The target is a carrier domain-containing protein from Corallococcus llansteffanensis, or possibly one domain of it.

Target sequence: MMRPELRNTVIDEVMKRVRAGMAAPPDDGAELASLGIDSMDIITILTNLEKRAGLDFDRIVGLTPPKTLEDLLTMVEGACA

Starting nanobody, numbered sequentially along the chain: QVQLVESGGGLAQAGGSLRLSCAASGRTSSIIAMAWFRQPPGKEREFVAAGFWSDGRTYYADSVKGRFTISRDNAKNTVYLQMNSLKPEDTAVYYCAAKLEFGNIFSDANYYWGQGTQVTVSS

Predicted structure:
Amino acid sequence: MMRPELRNTVIDEVMKRVRAGMAAPPDDGAELASLGIDSMDIITILTNLEKRAGLDFDRIVGLTPPKTLEDLLTMVEGACA
Amino acid sequence: QVQLVESGGGLAQAGGSLRLSCAASGRTSSIIAMAWFRQPPGKEREFVAAGFWSDGRTYYADSVKGRFTISRDNAKNTVYLQMNSLKPEDTAVYYCAAKLEFGNIFSDANYYWGQGTQVTVSS
């Protein structure tokens, strides 16, 4: 189960990069592409989480790409202590 | 969407050096990482080295660490593989590869590929 602080940090990074005009966080099932989040955005999010949450970037470079917000959250949980 | 052209392959003696080049064209602004893979005779293609375009972090296969160096020339959209202390086991076709979507950098899936350049290391 993901810690609420870590989840909130991920959501914060995601909301900085979603399509303009989105007022509320998306459902976990939302596709990242439908939110306007591309691969460069994902790299930026993960790099910032390295700084903000101690994400181990080396753990993620061998993983399949996240498709949904839930996938991203699971990936981040697995790469943080 | 991306074209990759390798050069610099050839014949080397054990203990020698070669430098491979890979020129990228097309949608190069979308590249997130560049990699080198190799296919030894009779074997499957294997990961050699990768570098992320954004921050320059690099990854190497254990068999080449300390001997090979991946680098790039930002102005030319060109990536290099400096291969030092060559061994006969380094004999392979070397492929430049570009990743435009986030994903497993060690797998040969979801890369754009160059044509390959032969490297032969004799004892």
């Amino acid at each position: 189960m993901m810690r609420p602080e870590l989840r909130n940090t991920v959501i914060d990074e995601v909301m900085k990069r979603v399509r303009a005009g989105m007022a509320a966080p998306p459902d976990d099932g939302a596709e990242l592409a439908s939110l306007g989040i591309d691969s460069m955005d994902i790299i930026t999010i993960l790099t910032n989480l390295e700084k903000r949450a101690g994400l181990d970037f080396d753990r993620i470079v061998g993983l399949t790409p996240p498709k949904t917000l839930e996938d991203l959250l699971t990936m981040v949980e697995g790469a943080c202590a | 969407q991306v074209q990759l052209v390798e050069s610099g392959g050839g014949l080397a003696q054990a203990g020698g050096s070669l430098r491979l080049s890979c020129a990228a064209s097309g949608r190069t602004s979308s590249i997130i990482a560049m990699a080198w893979f190799r296919q030894p005779p009779g074997k499957e293609r294997e990961f050699v080295a990768a570098g992320f375009w954004s921050d320059g972090r690099t990854y190497y296969a254990d068999s080449v660490k300390g001997r090979f160096t991946i680098s790039r020339d930002n102005a030319k959209n060109t990536v290099y593989l400096q291969m030092n202390s060559l061994k006969p086991e380094d004999t392979a076709v070397y492929y430049c590869a570009a990743k435009l979507e986030f994903g497993n950098i060690f797998s040969d899936a979801n890369y754009y590929w160059g044509q390959g350049t032969q490297v032969t290391v004799s004892s």

Every structure and binding effect we discuss is a computed prediction, and none comes from a measurement.

Our first trial puts isoleucine in place of Leu100 and valine in place of Phe102, both in the binder's CDR3. Leu100 only grazes the target's Ser39. Phe102 hydrogen-bonds to that serine through its backbone and lies among the target's Ile42, Ile43, Leu46, Ile60, Pro65, Pro66 and Met75. Of the two, the running best, here our starting design, and the variant, the better predicted binder is the running best, by far. The variant has no reliable placement on the target. Valine is probably too small for that hydrophobic pocket, though we cannot separate the mutations.

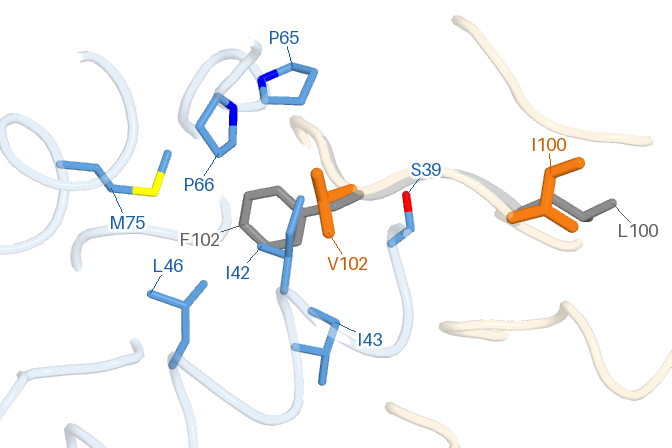
Ile100 and Val102 near the target's Ser39, Ile43 and Leu46, with old side chains gray, new ones orange and target residues blue. Only one of the repeated predictions is pictured each time, with dashes for its possible hydrogen bonds; the text counts only contacts that most of the models share.

Next we try threonine in place of Ile32, a CDR1 residue that brushes the target's Met40. Should this mutation be adopted, the target is expected to be held more weakly. The model cannot settle on a complex. So faint a contact explains little, though a polar hydroxyl may suit this greasy spot poorly.

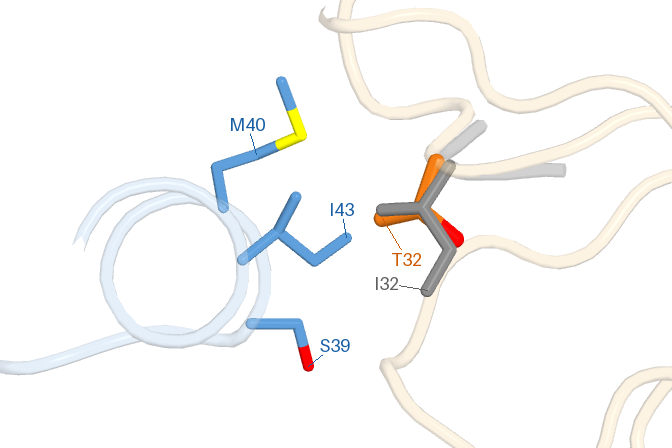
Threonine in place of Ile32, with the target's Ser39, Met40 and Ile43.

In CDR2, Phe52 rests against the target's Ile43, Phe57 and Val61. It is tryptophan in place of Phe52 that we evaluate, and the result is predicted to be a much looser binder than the running best. We get no dependable structure, but the double ring may be too bulky for the space among those side chains.

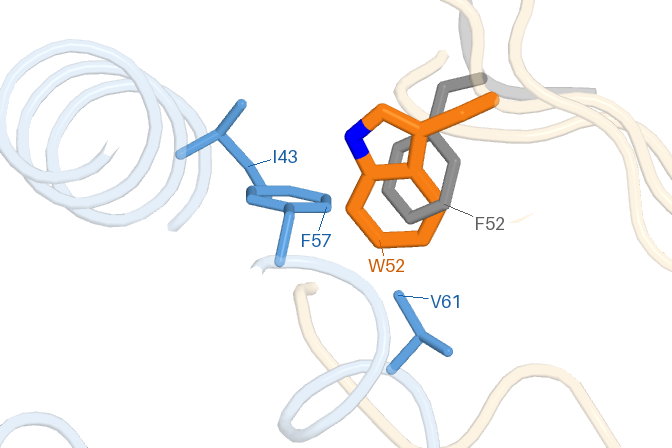
Tryptophan in place of Phe52, with the target's Ile43, Phe57 and Val61.

Now consider tryptophan in place of Phe102, the binder's ring in the hydrophobic pocket. We set this variant against the running best, and its predicted binding is inferior. Its position on the target is uncertain. Tryptophan is also aromatic, so the pocket seems to care about size and shape as well.

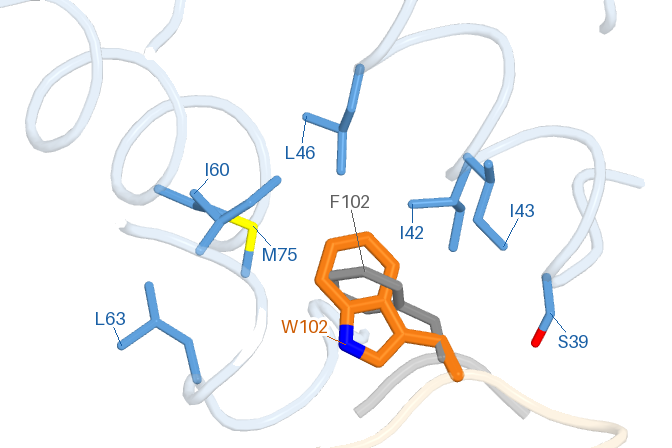
Tryptophan in place of Phe102, with target residues including Ile42, Leu46, Ile60 and Met75.

The next trial pairs tyrosine in place of Ser54, which sits in CDR2 and just reaches the target's Ile43, with isoleucine in place of the pocket-filling Phe102. Between this variant and the running best, the prediction favors the running best. No trustworthy complex emerges. A branched chain may be a poor substitute for a flat ring in the pocket, while the tyrosine's own effect remains unknown.

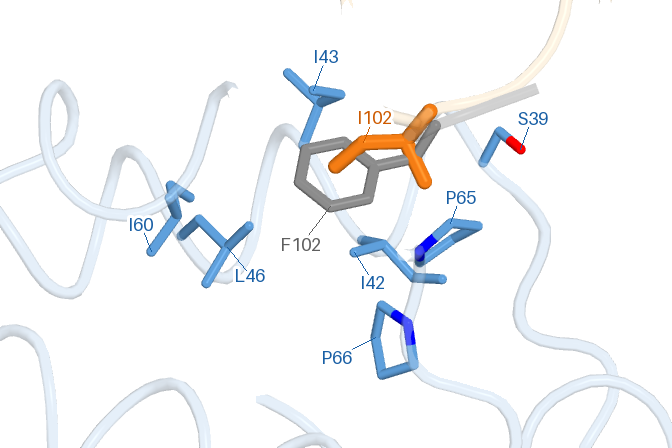
Isoleucine in place of Phe102, with target residues including Ile42, Ile43, Leu46 and Ile60.

The binder's Arg57, in CDR2, forms a salt bridge with the target's Glu50 and leans on the target's Phe57. Should we adopt tyrosine in place of Arg57, the modelled hold on the target becomes far weaker. We have no secure view of the new contacts. Tyrosine could still lie against a ring, but it offers the glutamate no positive charge, and that is the likely cost.

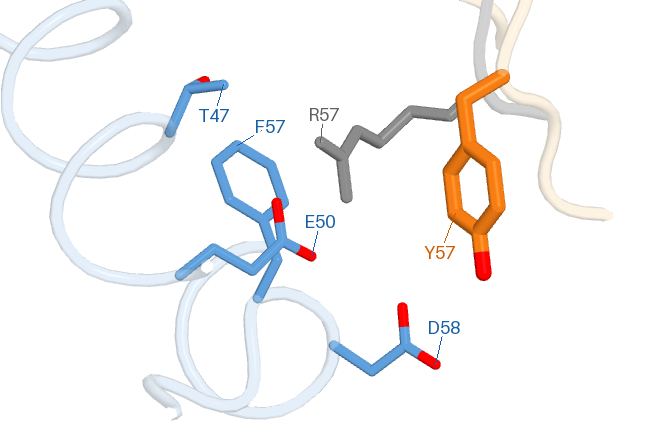
Tyrosine in place of Arg57, overlaid on the earlier design's pose, with the target's Glu50 and Phe57.

Here we take tyrosine in place of Phe52, the ring against the target's Ile43, Phe57 and Val61, and valine in place of Asn104. That CDR3 asparagine touches the target's Gly62 and hydrogen-bonds to its backbone, while its own backbone bonds with the target's Leu63. The binder that results is computed to be much looser than the running best. It cannot be placed with confidence. Valine's side chain cannot hydrogen-bond, which may explain the loss, but neither mutation is isolated.

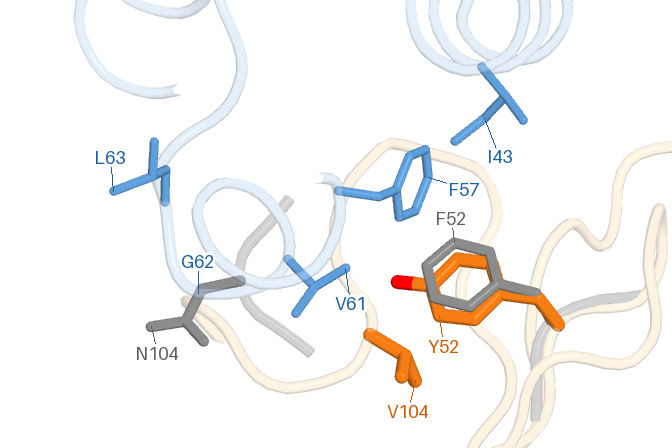
Tyr52 and Val104, overlaid on the earlier design's pose, with the target's Phe57, Val61, Gly62 and Leu63.

Another pair is phenylalanine in place of Tyr59 and serine in place of Asn104, the partner of the target's Gly62. Tyr59, in CDR2, hydrogen-bonds to the target's Asp58 and sits against its Val61. Compared with the running best, this variant's predicted binding is greatly inferior. The model finds no convincing arrangement. Phenylalanine lacks the hydroxyl and serine has a shorter reach than asparagine, so either hydrogen bond, or both, may be lost.

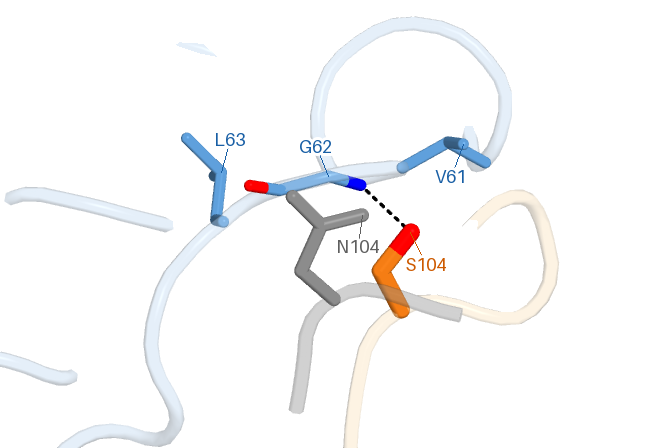
Serine in place of Asn104, with the target's Val61, Gly62 and Leu63.

We return to the binder's salt bridge with Glu50, using valine in place of Arg57. Of the two designs, the better predicted binder is the running best, by a wide margin. The variant's binding mode is unresolved. Short and uncharged, valine presumably gives up the glutamate and much of the contact with the target's Phe57.

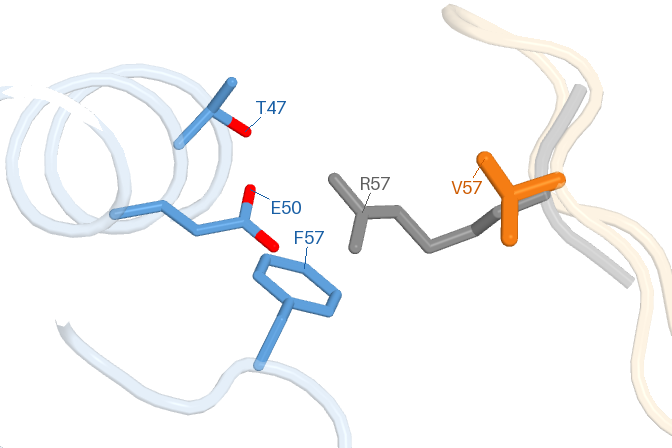
Valine in place of Arg57, overlaid on the earlier design's pose, with the target's Thr47, Glu50 and Phe57.

What about tyrosine in place of Arg57 together with tryptophan in place of Phe102, changing both the salt bridge and the pocket? Should both be adopted, we expect the target to be held far more weakly. Again there is no reliable complex. Each mutation is unfavorable alone, and we see no sign that one compensates for the other.

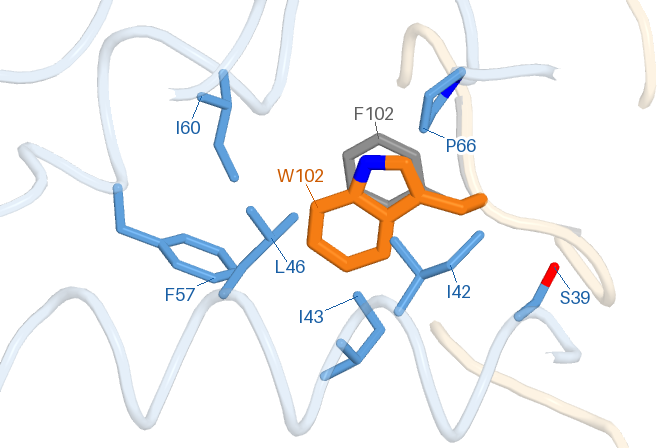
Tryptophan in place of Phe102, overlaid on the earlier design's pose, with target residues including Ile42, Leu46 and Ile60.

Further along CDR3, Phe106 covers the target's Val61 and Gly62. It is methionine in place of Phe106 that we test, and we obtain a looser predicted binder than the running best. Its contacts cannot be read with any certainty. Glycine leaves the target's backbone exposed, and a flat ring probably lies over it better than a flexible chain does.

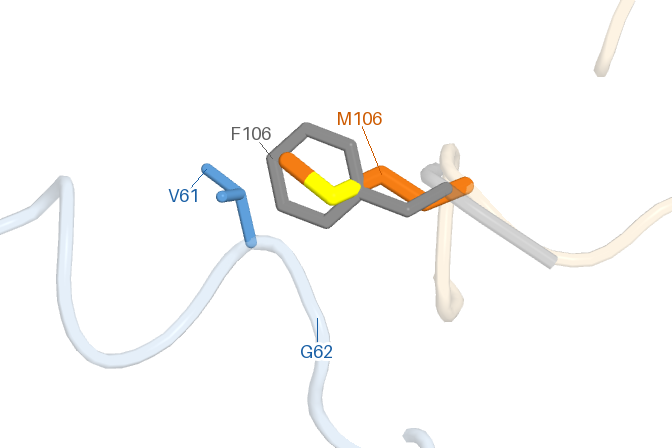
Methionine in place of Phe106, with the target's Val61 and Gly62.

Back in CDR2, we combine tyrosine in place of Phe52 with phenylalanine in place of Ser54. The old ring meets the target's Ile43, Phe57 and Val61, and the serine hardly reaches Ile43. We set the variant against the running best, and its predicted binding is superior, so both mutations are carried forward. Tyr52 keeps the target's Phe57 and Val61 but lets go of Ile43, while the new Phe54 settles against Ile43 and Phe57. Covering more hydrophobic surface plausibly helps, though the credit belongs to the pair. Since Tyr52 is accommodated here, its earlier loss alongside Val104 now points more toward the valine.

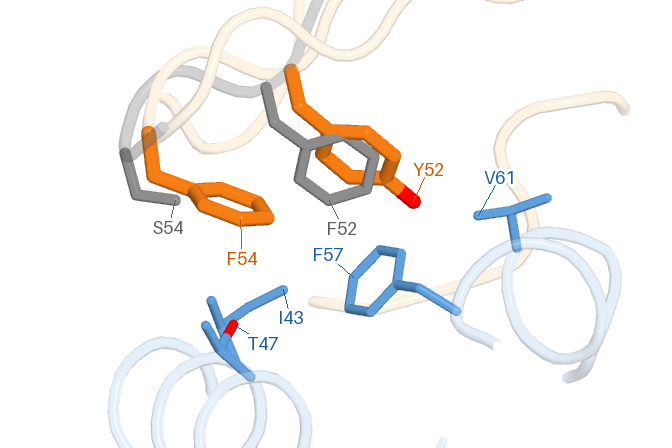
Tyrosine in place of Phe52 and phenylalanine in place of Ser54, with the target's Ile43, Thr47, Phe57 and Val61.

From this design we try leucine in place of Phe54, which lies on the target's Ile43 and Phe57, and tryptophan in place of Arg57, the partner of the target's Glu50. Of the variant and the running best, the running best is predicted to bind far better. The variant has no well-defined position. Losing the charge could be explanation enough, so we learn little about leucine.

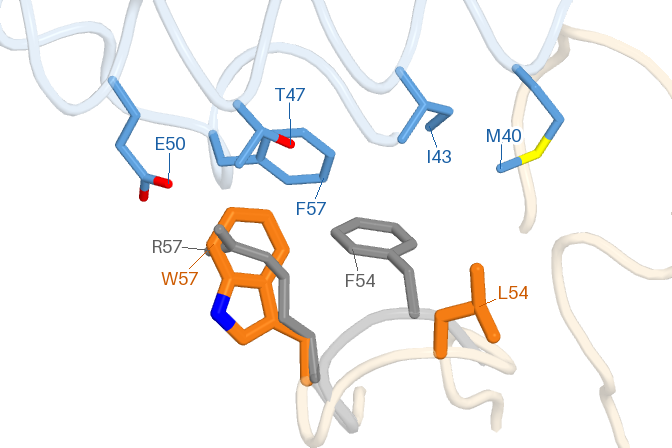
Leu54 and Trp57, overlaid on the earlier design's pose, with the target's Ile43, Glu50 and Phe57.

Tyrosine in place of Arg57 comes up again, now with Tyr52 and Phe54 nearby, and the arginine still contacting the target's Glu50 and Phe57. Should we adopt it, the computed grip on the target is much weaker. The model yields no credible complex. The added aromatic packing apparently cannot stand in for the salt bridge.

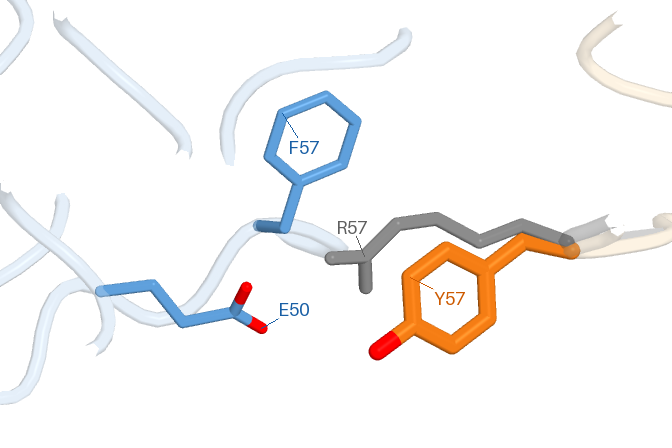
Tyrosine in place of Arg57, overlaid on the earlier design's pose, with the target's Glu50 and Phe57.

At the same salt bridge, it is asparagine in place of Arg57 that we evaluate, and the prediction is a far looser binder than the running best. Its placement, too, is unsettled. Asparagine is polar but short and neutral, which suggests that the target's Glu50 calls for reach and positive charge.

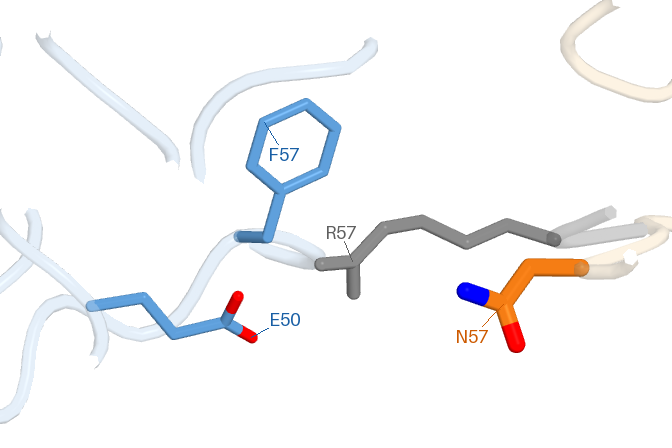
Asparagine in place of Arg57, overlaid on the earlier design's pose, with the target's Glu50 and Phe57.

Now take tyrosine in place of Phe106, the binder's ring over the target's Val61 and Gly62. Set against the running best, this variant shows superior predicted binding, and we keep it. Tyr106 touches the same residues, with no new hydrogen bond to the target. Retaining the ring fits what methionine suggested, but the contacts do not explain the gain.

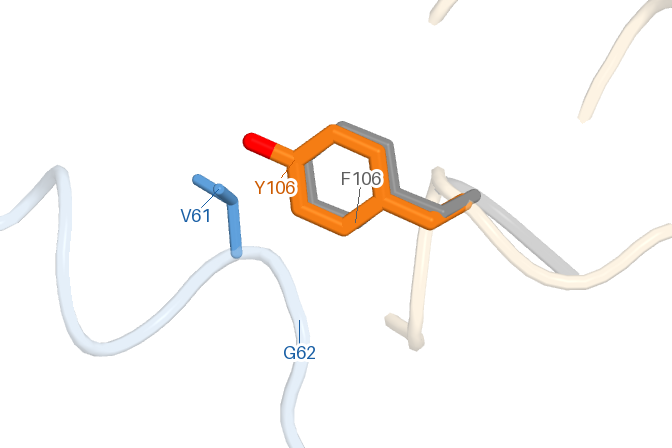
Tyrosine in place of Phe106, with the target's Val61 and Gly62.

Close by, we put tyrosine in place of Asn104, which touches the target's Gly62 and hydrogen-bonds to its backbone. Of the two designs, the much better predicted binder is the running best. We cannot locate the variant reliably on the target. As with valine and serine, the new side chain probably fails to reproduce the amide's fit against that loop.

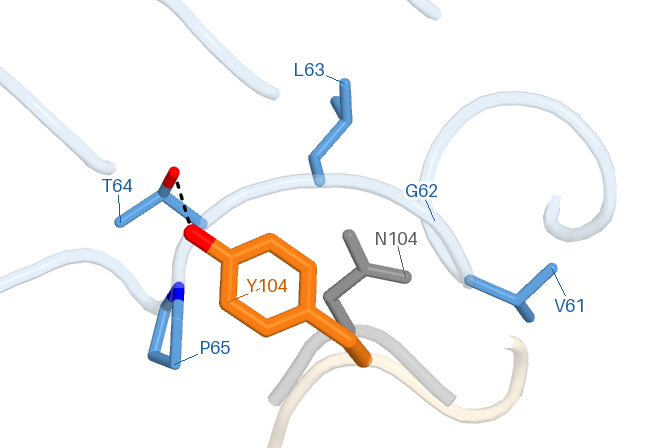
Tyrosine in place of Asn104, with the target's loop around Gly62, Leu63 and Thr64.

We turn to valine in place of Ala33, a CDR1 residue with no lasting contact with the target. Should it be adopted, the target is predicted to be held more tightly, so this mutation is carried forward. Val33 makes no consistent contact either. It might steady the binder's own loops, but that is conjecture.

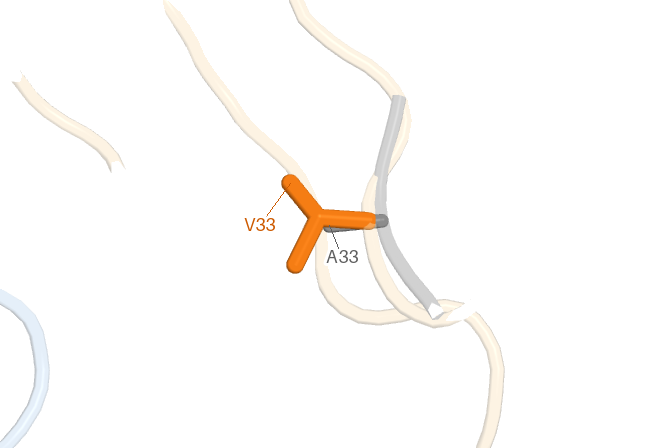
Valine in place of Ala33, with no target residue close enough to be drawn.

Our best design overall therefore carries Val33, Tyr52, Phe54 and Tyr106. It is predicted to bind far better than the starting nanobody, and its interface is modelled with confidence.

Final sequence: QVQLVESGGGLAQAGGSLRLSCAASGRTSSIIVMAWFRQPPGKEREFVAAGYWFDGRTYYADSVKGRFTISRDNAKNTVYLQMNSLKPEDTAVYYCAAKLEFGNIYSDANYYWGQGTQVTVSS

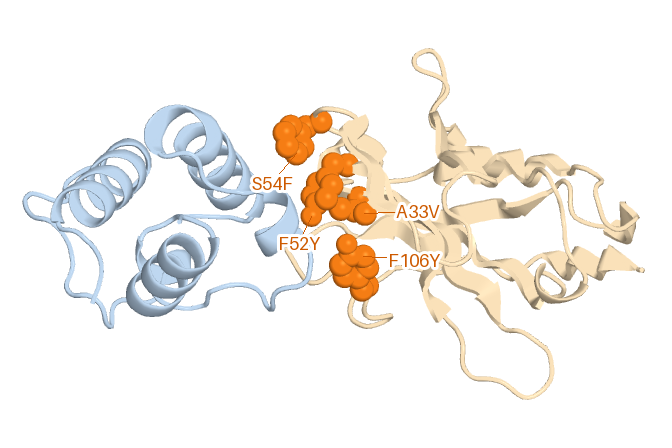
The final complex, with the target pale blue, the binder pale orange and the side chains that differ from the start as orange spheres.

So what does this target want? The predictions favor phenylalanine at binder position 102, filling the pocket lined by the target's Ile42, Ile43, Leu46, Ile60, Pro65, Pro66 and Met75, and arginine at binder position 57, paired with the target's Glu50. They favor keeping the binder's Asn104 and Tyr59, which hydrogen-bond to the target's Gly62 backbone and Asp58 respectively, although Tyr59 is never changed alone. Backbone bonds from the binder's Asn104 and Ile105 to the target's Leu63 and Val61 also persist in the final model.

Around these, the predictions favor single aromatic rings: the binder's Tyr52 on the target's Phe57 and Val61, its Phe54 finally on Ile43 and Thr47, and its Tyr106 over Val61 and Gly62. In CDR1 they favor the hydrophobic Ile32, which now rests on the target's Met40 and Ile43, with valine next door at 33. They disfavor tryptophan at binder positions 52 and 102, threonine at 32, methionine at 106 and every neutral replacement tried for Arg57. Designs with a branched side chain at 102, or any of the tested substitutes for Asn104, are also predicted to bind more weakly.